The starting design was an antibody Fv directed at a STAS/SEC14 domain-containing protein from Streptomycetaceae. No binding was measured; every structure and outcome here came from a prediction.

Target: MTTELDRDDFGRITHDPATGRLELEWFESTANMTDQDFRRSLDRLAELAEEHRPRHVVIDVTLFGFAPGPDTAHWREETIIPRYNDAGIEKFGFVMPPGSPPSGEPVPEPGADFPTGWFASRAALEAWLKQP

Starting design: VH: QVQLVQSGAEVKKPGASVKVSCKASGYDSTKHLMNWVRQAPGQGLEWMGNIKFYNGETNYNEKFKNRVTMTRDTSTSTVYMELSSLRSEDTAVYYCAREARLFLDYWGQGTLVTVSS VL: DIVMTQSPDSLAVSLGERATINCKSSQSLYFLQFNMNLLTWYQQKPGQPPKLLIYWASTRASGVPDRFSGSGSGTDFTLTISSLQAEDVAVYYCQNGLDGSRTFGGGTKVEIK

Here is the predicted structure of the unmutated complex.
């Protein structure tokens, strides 16, 4: 049973303990985001990953309208990715906006112990998450 | 049927100010940024800044930040760009352009501002 | 600010021939959340406002003919017109979508040879 753990103006975080999935769904209002808002949301997602120890983390970016600055991108790589490693995440997936170009096979991001994949549909994401 | 309709051409003297309007229709303006881009005669496109229609927060190109003011009126779905202390090199067509998912998808028709003594 | 450099400044191409326009950014335009590059191409025909042509480096906007294609990644990008038509006479601009400054390249004028 999926439960909403957190919500703010920019997104919601849900958890399904049966599948071991933690999901952040971004809202269209992310067009109004700041770097500080983005960092706060990712901190919250990481806290919940540390608490619930899901197998999988998913971020739905289908409506996402914010580009973090380079310092924030580096911060995510150096600060957030290690927290996912320590939480034992096995797979990380993005659900991309409609019209996105094809993605290659899932591979680890820099510093990650787990593969990251980008999917043009939820069906493709679900198929990948079910693979051993 | 997204439309961006700008105010008409302006002729100004050096040292004056100009305020160009851009009325948006056909979409929920609170979910988008509006950008201003200018083009001097025979020249390329120059980004001036943008405004979040939702709360009026602005991000200006450093070149213009001391002379440009962008505002919005939520009741009319209109954004404004005001450029002060005009010089002859400010003669340009000024465009508003809507930002969606990190690109400019719709453009206004442009407003010619001529600065001459 | 990310600096966008286009080349060439102008290009004369015979009808039906290939036109190639290059755009280089001073920093990578890779956007992790979309796994793509935030590079946009606009077409500006004489006397008209710019028009969206290609976004996310390689995705054609609605109504854009198949002869237009975008490619490249990181800092190096290309717009290709595979078979130039008379209506393609325009100035083409690349734009950075990654940093807050939304900077444009200097433009490339395409003419019929």
């Amino acid at each position: 049973m999926t439960t909403e753990l957190d919500r703010d103006d920019f997104g919601r975080i849900t958890h399904d303990p049966a599948t071991g999935r933690l999901e952040l769904e971004w809202f269209e209002s992310t067009a109004n985001m700041t770097d500080q808002d983005f960092r706060r949301s990712l901190d919250r997602l990481a806290e919940l990953a540390e608490e619930h120890r899901p197998r999988h983390v998913v971020i739905d970016v289908t409506l996402f309208g914010f580009a973090p600055g380079p310092d924030t991108a580096h911060w995510r790589e150096e600060t957030i990715i290690p927290r996912y490693n320590d939480a034992g995440i096995e797979k990380f997936g993005f659900v991309m906006p409609p019209g996105s170009p094809p993605s290659g096979e899932p591979v680890p991001e820099p510093g990650a112990d787990f593969p990251t994949g980008w999917f043009a549909s939820r069906a493709a994401l679900e198929a990948w998450l079910k693979q051993p | 049927q997204v439309q961006l309709v700008q105010s008409g051409a302006e002729v100004k003297k050096p040292g004056a100010s100009v305020k160009v309007s851009c009325k948006a229709s056909g979409y929920d303006s609170t979910k988008h940024l509006m950008n201003w881009v200018r083009q001097a005669p025979g020249q390329g496109l120059e980004w001036m800044g943008n405004i979040k229609f939702y709360n009026g927060e602005t991000n200006y190109n450093e070149k213009f930040k001391n002379r440009v003011t962008m505002t919005r009126d939520t009741s009319t779905s209109t954004v404004y760009m005001e450029l002060s202390s005009l010089r002859s090199e400010d003669t340009a067509v000024y465009y508003c352009a809507r930002e969606a998912r990190l690109f400019l998808d719709y453009w206004g028709q442009g407003t010619l501002v001529t600065v001459s003594s | 600010d990310i600096v966008m450099t286009q080349s060439p400044d102008s290009l004369a191409v015979s009808l039906g021939e290939r036109a190639t326009i290059n755009c280089k950014s001073s920093q990578s335009l890779y956007f992790l959340q979309f796994n793509m590059n935030l590079l946009t191409w606009y077409q500006q025909k004489p006397g008209q406002p710019p028009k969206l042509l290609i976004y996310w480096a390689s995705t054609r906007a609605s109504g854009v003919p198949d002869r237009f294609s975008g490619s490249g990644s990181g800092t190096d990008f290309t717009l290709t017109i595979s078979s130039l038509q008379a209506e393609d006479v325009a100035v083409y601009y690349c734009q950075n979508g990654l940093d807050g400054s939304r900077t444009f390249g200097g433009g490339t004028k395409v003419e019929i040879k």

Numbering is sequential along each chain. Binder residues carry H: (heavy) or L: (light), and target residues have no prefix.

CDR-H1 and CDR-H2 sat against the target's Glu28 to Met33, while H:Leu102 of CDR-H3 lay along Gly65 to Ala67. CDR-L1 spread over a largely hydrophobic surface including Val61, Phe64, Phe94 and Trp118, and L:Trp56 of CDR-L2 rested on Pro97.

The first variant, H:L33G/L:S58T/L:L98I, honestly looked like a step backward in the prediction. Glycine gave up the contact of H:Leu33 with Ala31 and made a backbone hydrogen bond to Asn32, while H:Lys52 lost its own bond to that residue. Both light-chain positions stayed marginal, so the missing leucine was a plausible, unproven cause.

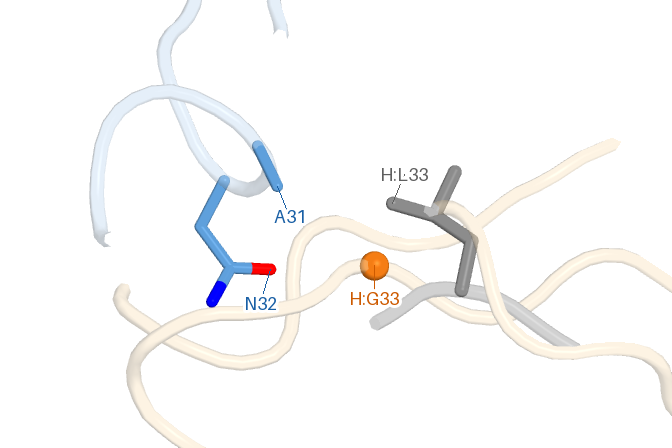
H:L33G near Ala31 and Asn32, with the old side chain in gray, the new in orange and target residues in blue. Each close-up shows one of several predicted models, with close polar atoms joined by dashes; the discussion ignores those that don't recur across predictions.

For L:L32F/L:Q33E, the computed call was worse. L:Phe32 left Phe94 and Glu109 for Phe38, Pro68, Ala73 and Arg76. L:Glu33 reached beyond Phe64 to Phe38, Val61 and Phe94, adding a backbone hydrogen bond to Trp118. H:Lys52 again lost its bond to Asn32, but the broader light-chain contact left the decline hard to explain.

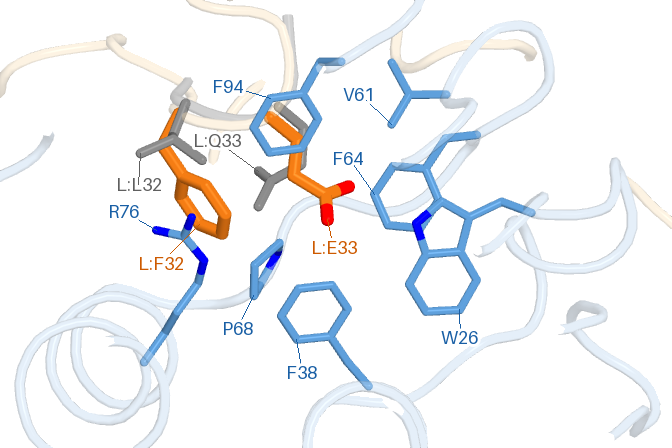
L:L32F and L:Q33E among Phe38, Val61, Phe64, Arg76 and Phe94.

H:T30V/L:L38Y was predicted to destabilize the complex severely. H:Thr30 had only grazed Asn32, and L:Leu38 Ala67. The variant could not be placed reliably on the target, so the structure offered no explanation.

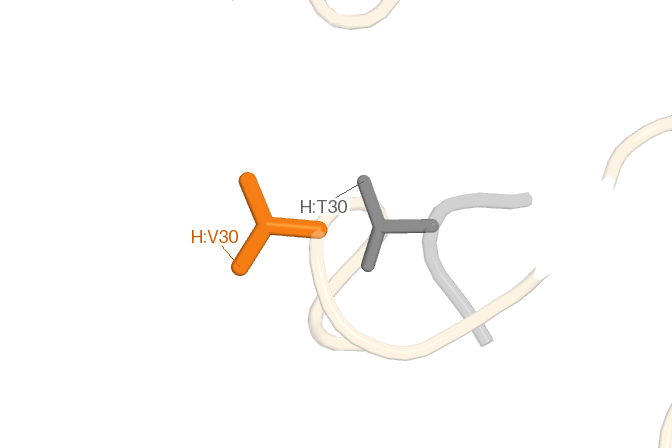
H:T30V, with no target residue close enough to be drawn.

Applied to the parent sequence, still the starting design, H:L102F/L:L32Y disfavored predicted binding. H:Phe102 covered the same Gly65 to Ala67 stretch as leucine. L:Tyr32 kept Phe94 and traded Glu109 for a hydrogen bond to Arg76, and L:Gln33 gained one to Trp26. These contacts did not account for the loss.

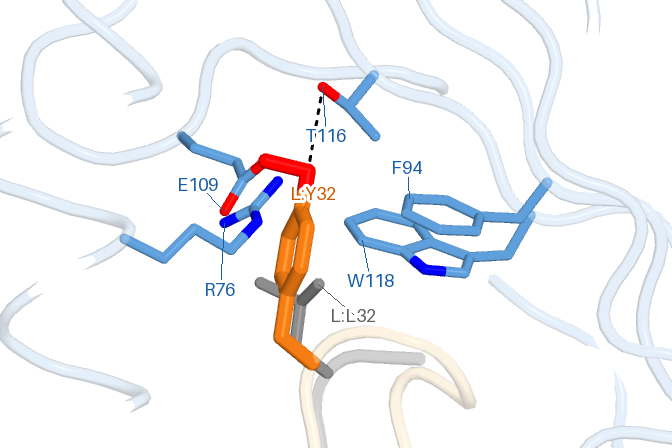
L:L32Y with Arg76, Phe94, Glu109 and Trp118.

Under H:R101Q/L:L32W/L:Q33E, modelled binding was better, and this became the parent sequence. H:Arg101 had only skimmed the target, whereas glutamine hydrogen-bonded to the backbone of Thr62 and Phe64 and touched Leu63. A neutral amide suits exposed backbone because it can both donate and accept hydrogen bonds. L:Trp32 retained Phe94 and extended to Phe38 and Arg76. L:Glu33 made the same contacts as in the earlier losing variant, so these alone did not ensure a gain.

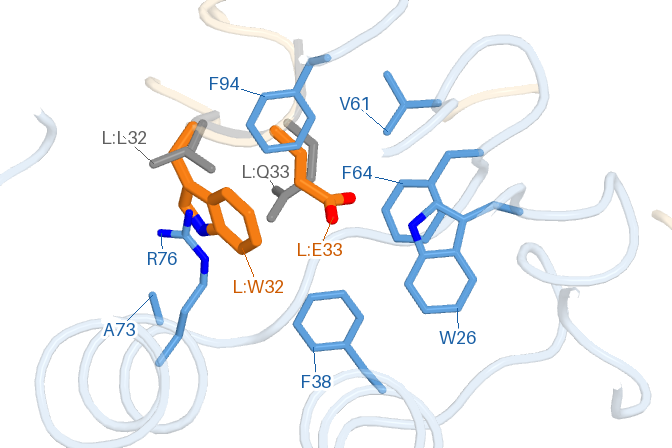
L:L32W and L:Q33E with Phe38, Val61, Phe64, Arg76 and Phe94.

H:Q101I/L:N35G/L:S58N was compared with the new parent, and its predicted binding was judged far worse. No dependable pose emerged. Isoleucine could not supply the side-chain hydrogen bonds of H:Gln101, and glycine removed the group that had bonded L:Asn35 to Ser103. L:Ser58 had been peripheral. This variant could not separate the effects.

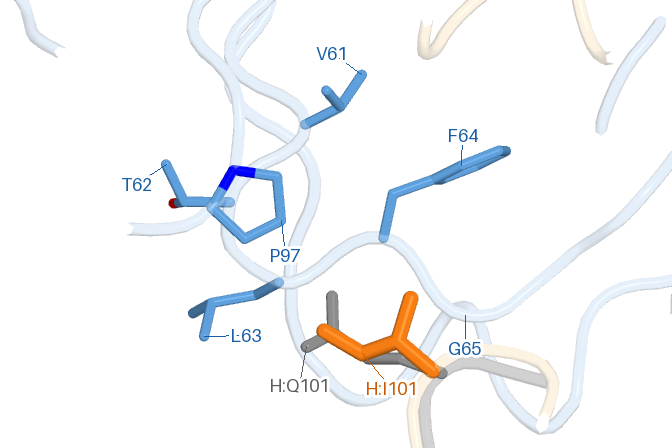
H:Q101I beside Thr62, Leu63 and Phe64.

H:K31L/L:M36L looked like an improvement in the model and was carried forward. H:Leu31 lay against Glu28 and Ser29 as lysine had, suggesting that a positive charge was unnecessary there. L:Leu36 kept Pro101 but released Met96 and Ser100. L:Trp56 picked up Ser100, and H:Gln101 slipped off Leu63. These small shifts gave no clear reason for the gain.

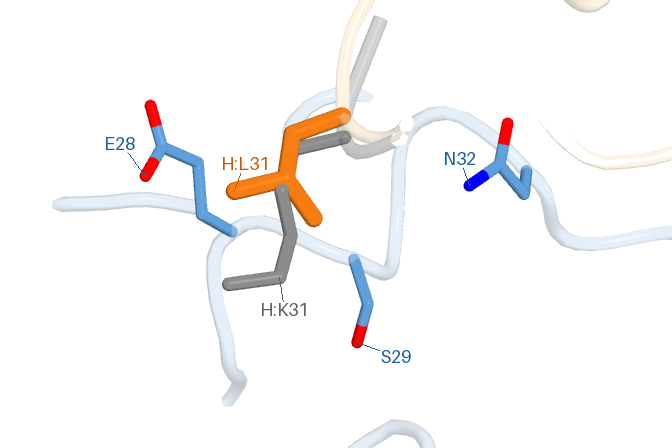
H:K31L near Glu28, Ser29 and Asn32.

The predicted call on H:L31I/H:K52R/L:T59N was far worse. H:Ile31 preserved the contacts of leucine, and H:Arg52 the hydrogen bonds of lysine to the Asn32 and Met33 backbone. L:Asn59 still bonded to Gly99 but no longer nestled against it as threonine had, and L:Trp56 lost Ser100. A looser fit on that loop may have contributed, though it seemed small for such a drop.

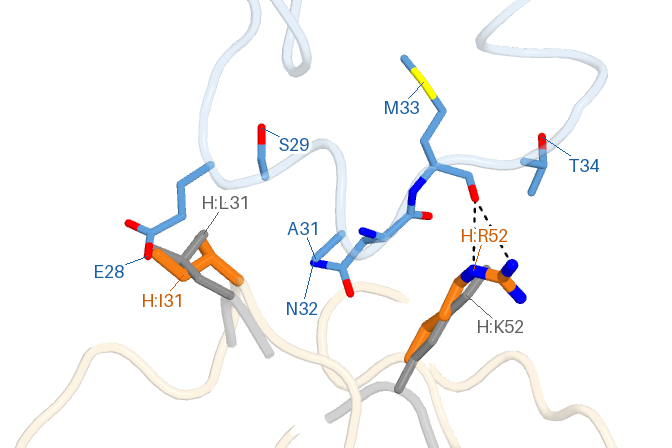
H:L31I and H:K52R along Glu28, Ser29, Asn32 and Met33.

The computed outcome of H:Q101I/L:L36M was a strongly destabilized complex. H:Ile101 lost the hydrogen bonds to Thr62 and Phe64 and only brushed the loop. L:Met36 regained Ser100, while L:Trp56 lost it and L:Thr59 left Gly99. Because methionine had served in an earlier parent, and both variants with isoleucine fared badly, losing the glutamine was the likelier cause.

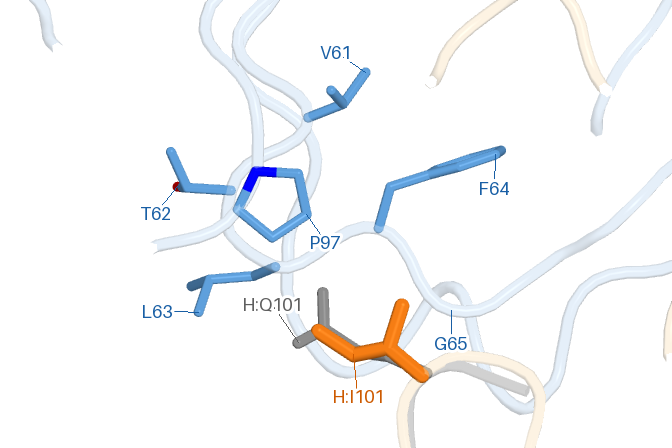
H:Q101I with Thr62, Phe64 and Pro97.

Applied to the parent sequence, H:Y54R/L:F34Y/L:N35F heavily disfavored modelled binding. H:Arg54 stayed on Asn32 and formed a salt bridge with Asp9, while H:Lys52 lost its bond to Asn32. L:Tyr34 bonded to the Phe64 backbone but left Pro97, and L:Phe35 lay against Ser103 without the former hydrogen bond. The new polar contacts apparently did not repay what was displaced.

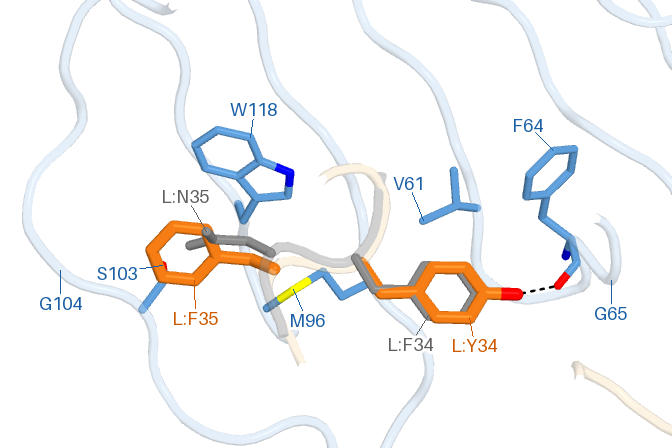
L:F34Y and L:N35F with Val61, Phe64, Ser103 and Trp118.

Under H:Y54D/L:W32E, expected binding was far worse, and the model found no convincing placement. The edits stripped one aromatic ring from Asn32 and another from Phe38, Arg76 and Phe94. A carboxylate might pair with Arg76, but would probably be a poor substitute for tryptophan between the phenylalanines.

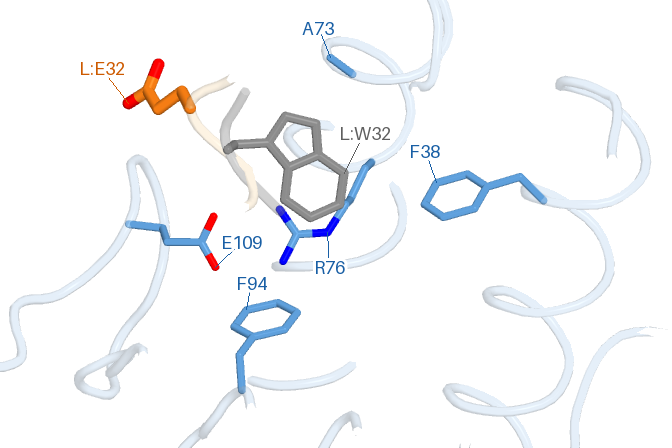
L:W32E with Phe38, Arg76, Phe94 and Glu109.

Set against the parent, L:F31Q/L:N35I was judged far worse in predicted binding. L:Phe31 had covered Phe64, Ala67 and Pro68, whereas glutamine held no consistent contact. The binder adopted another pose, with L:Ile35 on Pro68, Ala73 and Arg76, away from Ser103 and Trp118. The ring may have helped hold CDR-L1 in register.

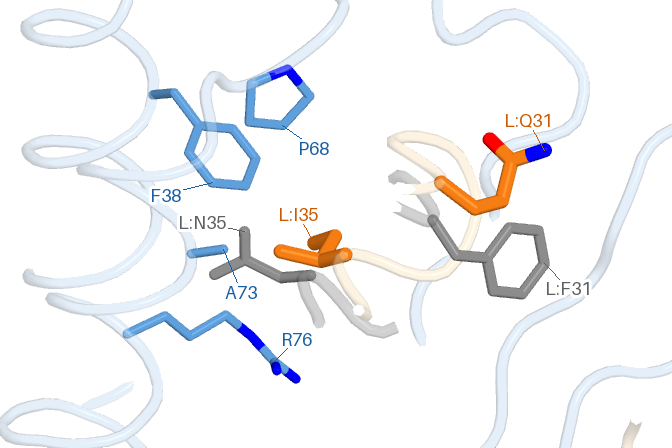
L:F31Q and L:N35I with Phe38, Pro68, Ala73 and Arg76, the old binder laid onto the new pose.

H:Y54Q/L:F34W looked like a long step backward in the prediction. H:Gln54 hydrogen-bonded to Asn32, and L:Trp34 kept the contacts of phenylalanine while bonding to the Val61 backbone. However, H:Lys52 lost its bond to Asn32 and L:Trp32 lost Phe94. The larger ring may have crowded its neighbors, or the tyrosine may have been missed.

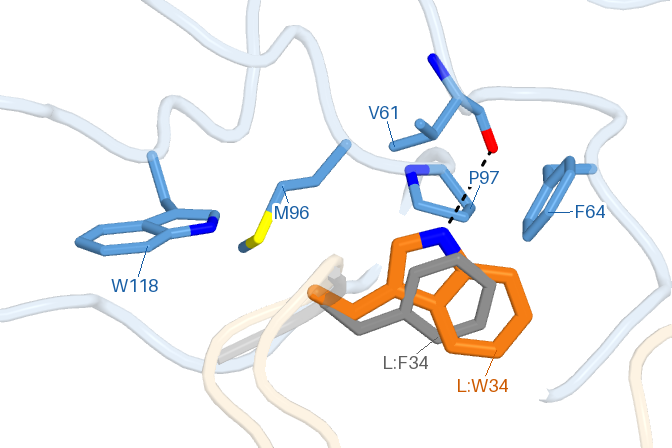
L:F34W among Val61, Phe64, Pro97 and Trp118.

For L:N35G/L:W56Y, the computed call was better, and both edits were kept. L:Gly35 gave up the bond to Ser103, and L:Tyr56 held Pro97 while releasing Gly99 and Ser100. L:Leu36 gained Met96 and Ser100, and H:Gln101 recovered Leu63. Smaller residues may have let the loops settle, although L:Phe31 lost Phe64, L:Trp32 lost Phe94 and L:Glu33 lost its bond to Trp118. That glycine was tolerated here cast further suspicion on H:Q101I in their earlier joint failure.

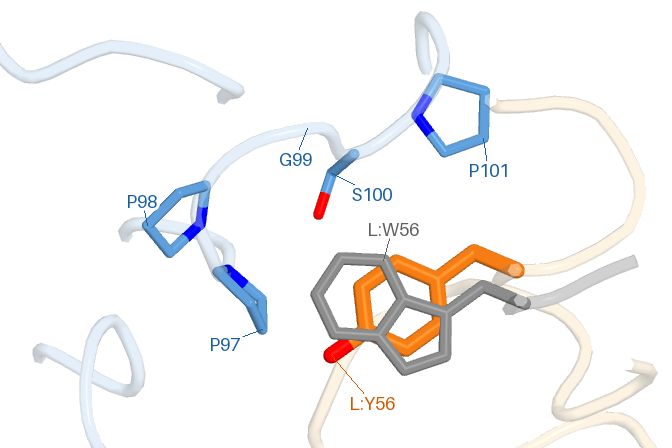
L:W56Y beside Pro97, Gly99 and Ser100.

This last variant was the best overall, with a confidently modelled interface and predicted binding far better than at the start. It carried H:K31L/H:R101Q/L:L32W/L:Q33E/L:N35G/L:M36L/L:W56Y.

Final design: VH: QVQLVQSGAEVKKPGASVKVSCKASGYDSTLHLMNWVRQAPGQGLEWMGNIKFYNGETNYNEKFKNRVTMTRDTSTSTVYMELSSLRSEDTAVYYCAREAQLFLDYWGQGTLVTVSS VL: DIVMTQSPDSLAVSLGERATINCKSSQSLYFWEFGLNLLTWYQQKPGQPPKLLIYYASTRASGVPDRFSGSGSGTDFTLTISSLQAEDVAVYYCQNGLDGSRTFGGGTKVEIK

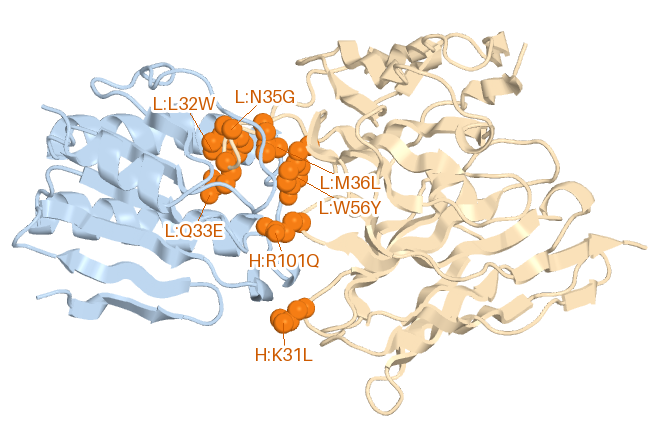
The final complex, with the target in pale blue, the binder in pale orange and side chains that differ from the start as orange spheres.

No edit was tested alone, so the lessons remained inferences. The predictions most clearly favored a neutral hydrogen-bonding side chain, H:Gln101, against the Thr62 and Phe64 backbone. They also favored aromatic cover from CDR-L1: L:Phe31 on Ala67 and Pro68, L:Trp32 on Phe38 and Arg76, and L:Phe34 on Val61, Phe64 and Pro97, with L:Glu33 bonding to Trp26. The Met96 to Ser100 loop suited L:Leu36, L:Tyr56 and L:Thr59, with glycine acceptable at L:35. H:Leu31, H:Leu33, H:Lys52 and H:Tyr54 held the Glu28 to Met33 edge, and H:Leu102 lay on Phe66 and Ala67.

The predictions argued against isoleucine at H:101, bulky hydrophobic residues at L:35, larger rings at L:34, and non-aromatic polar replacements at H:54, L:31 or L:32. A new hydrogen bond or salt bridge was not in itself a sign of better predicted binding.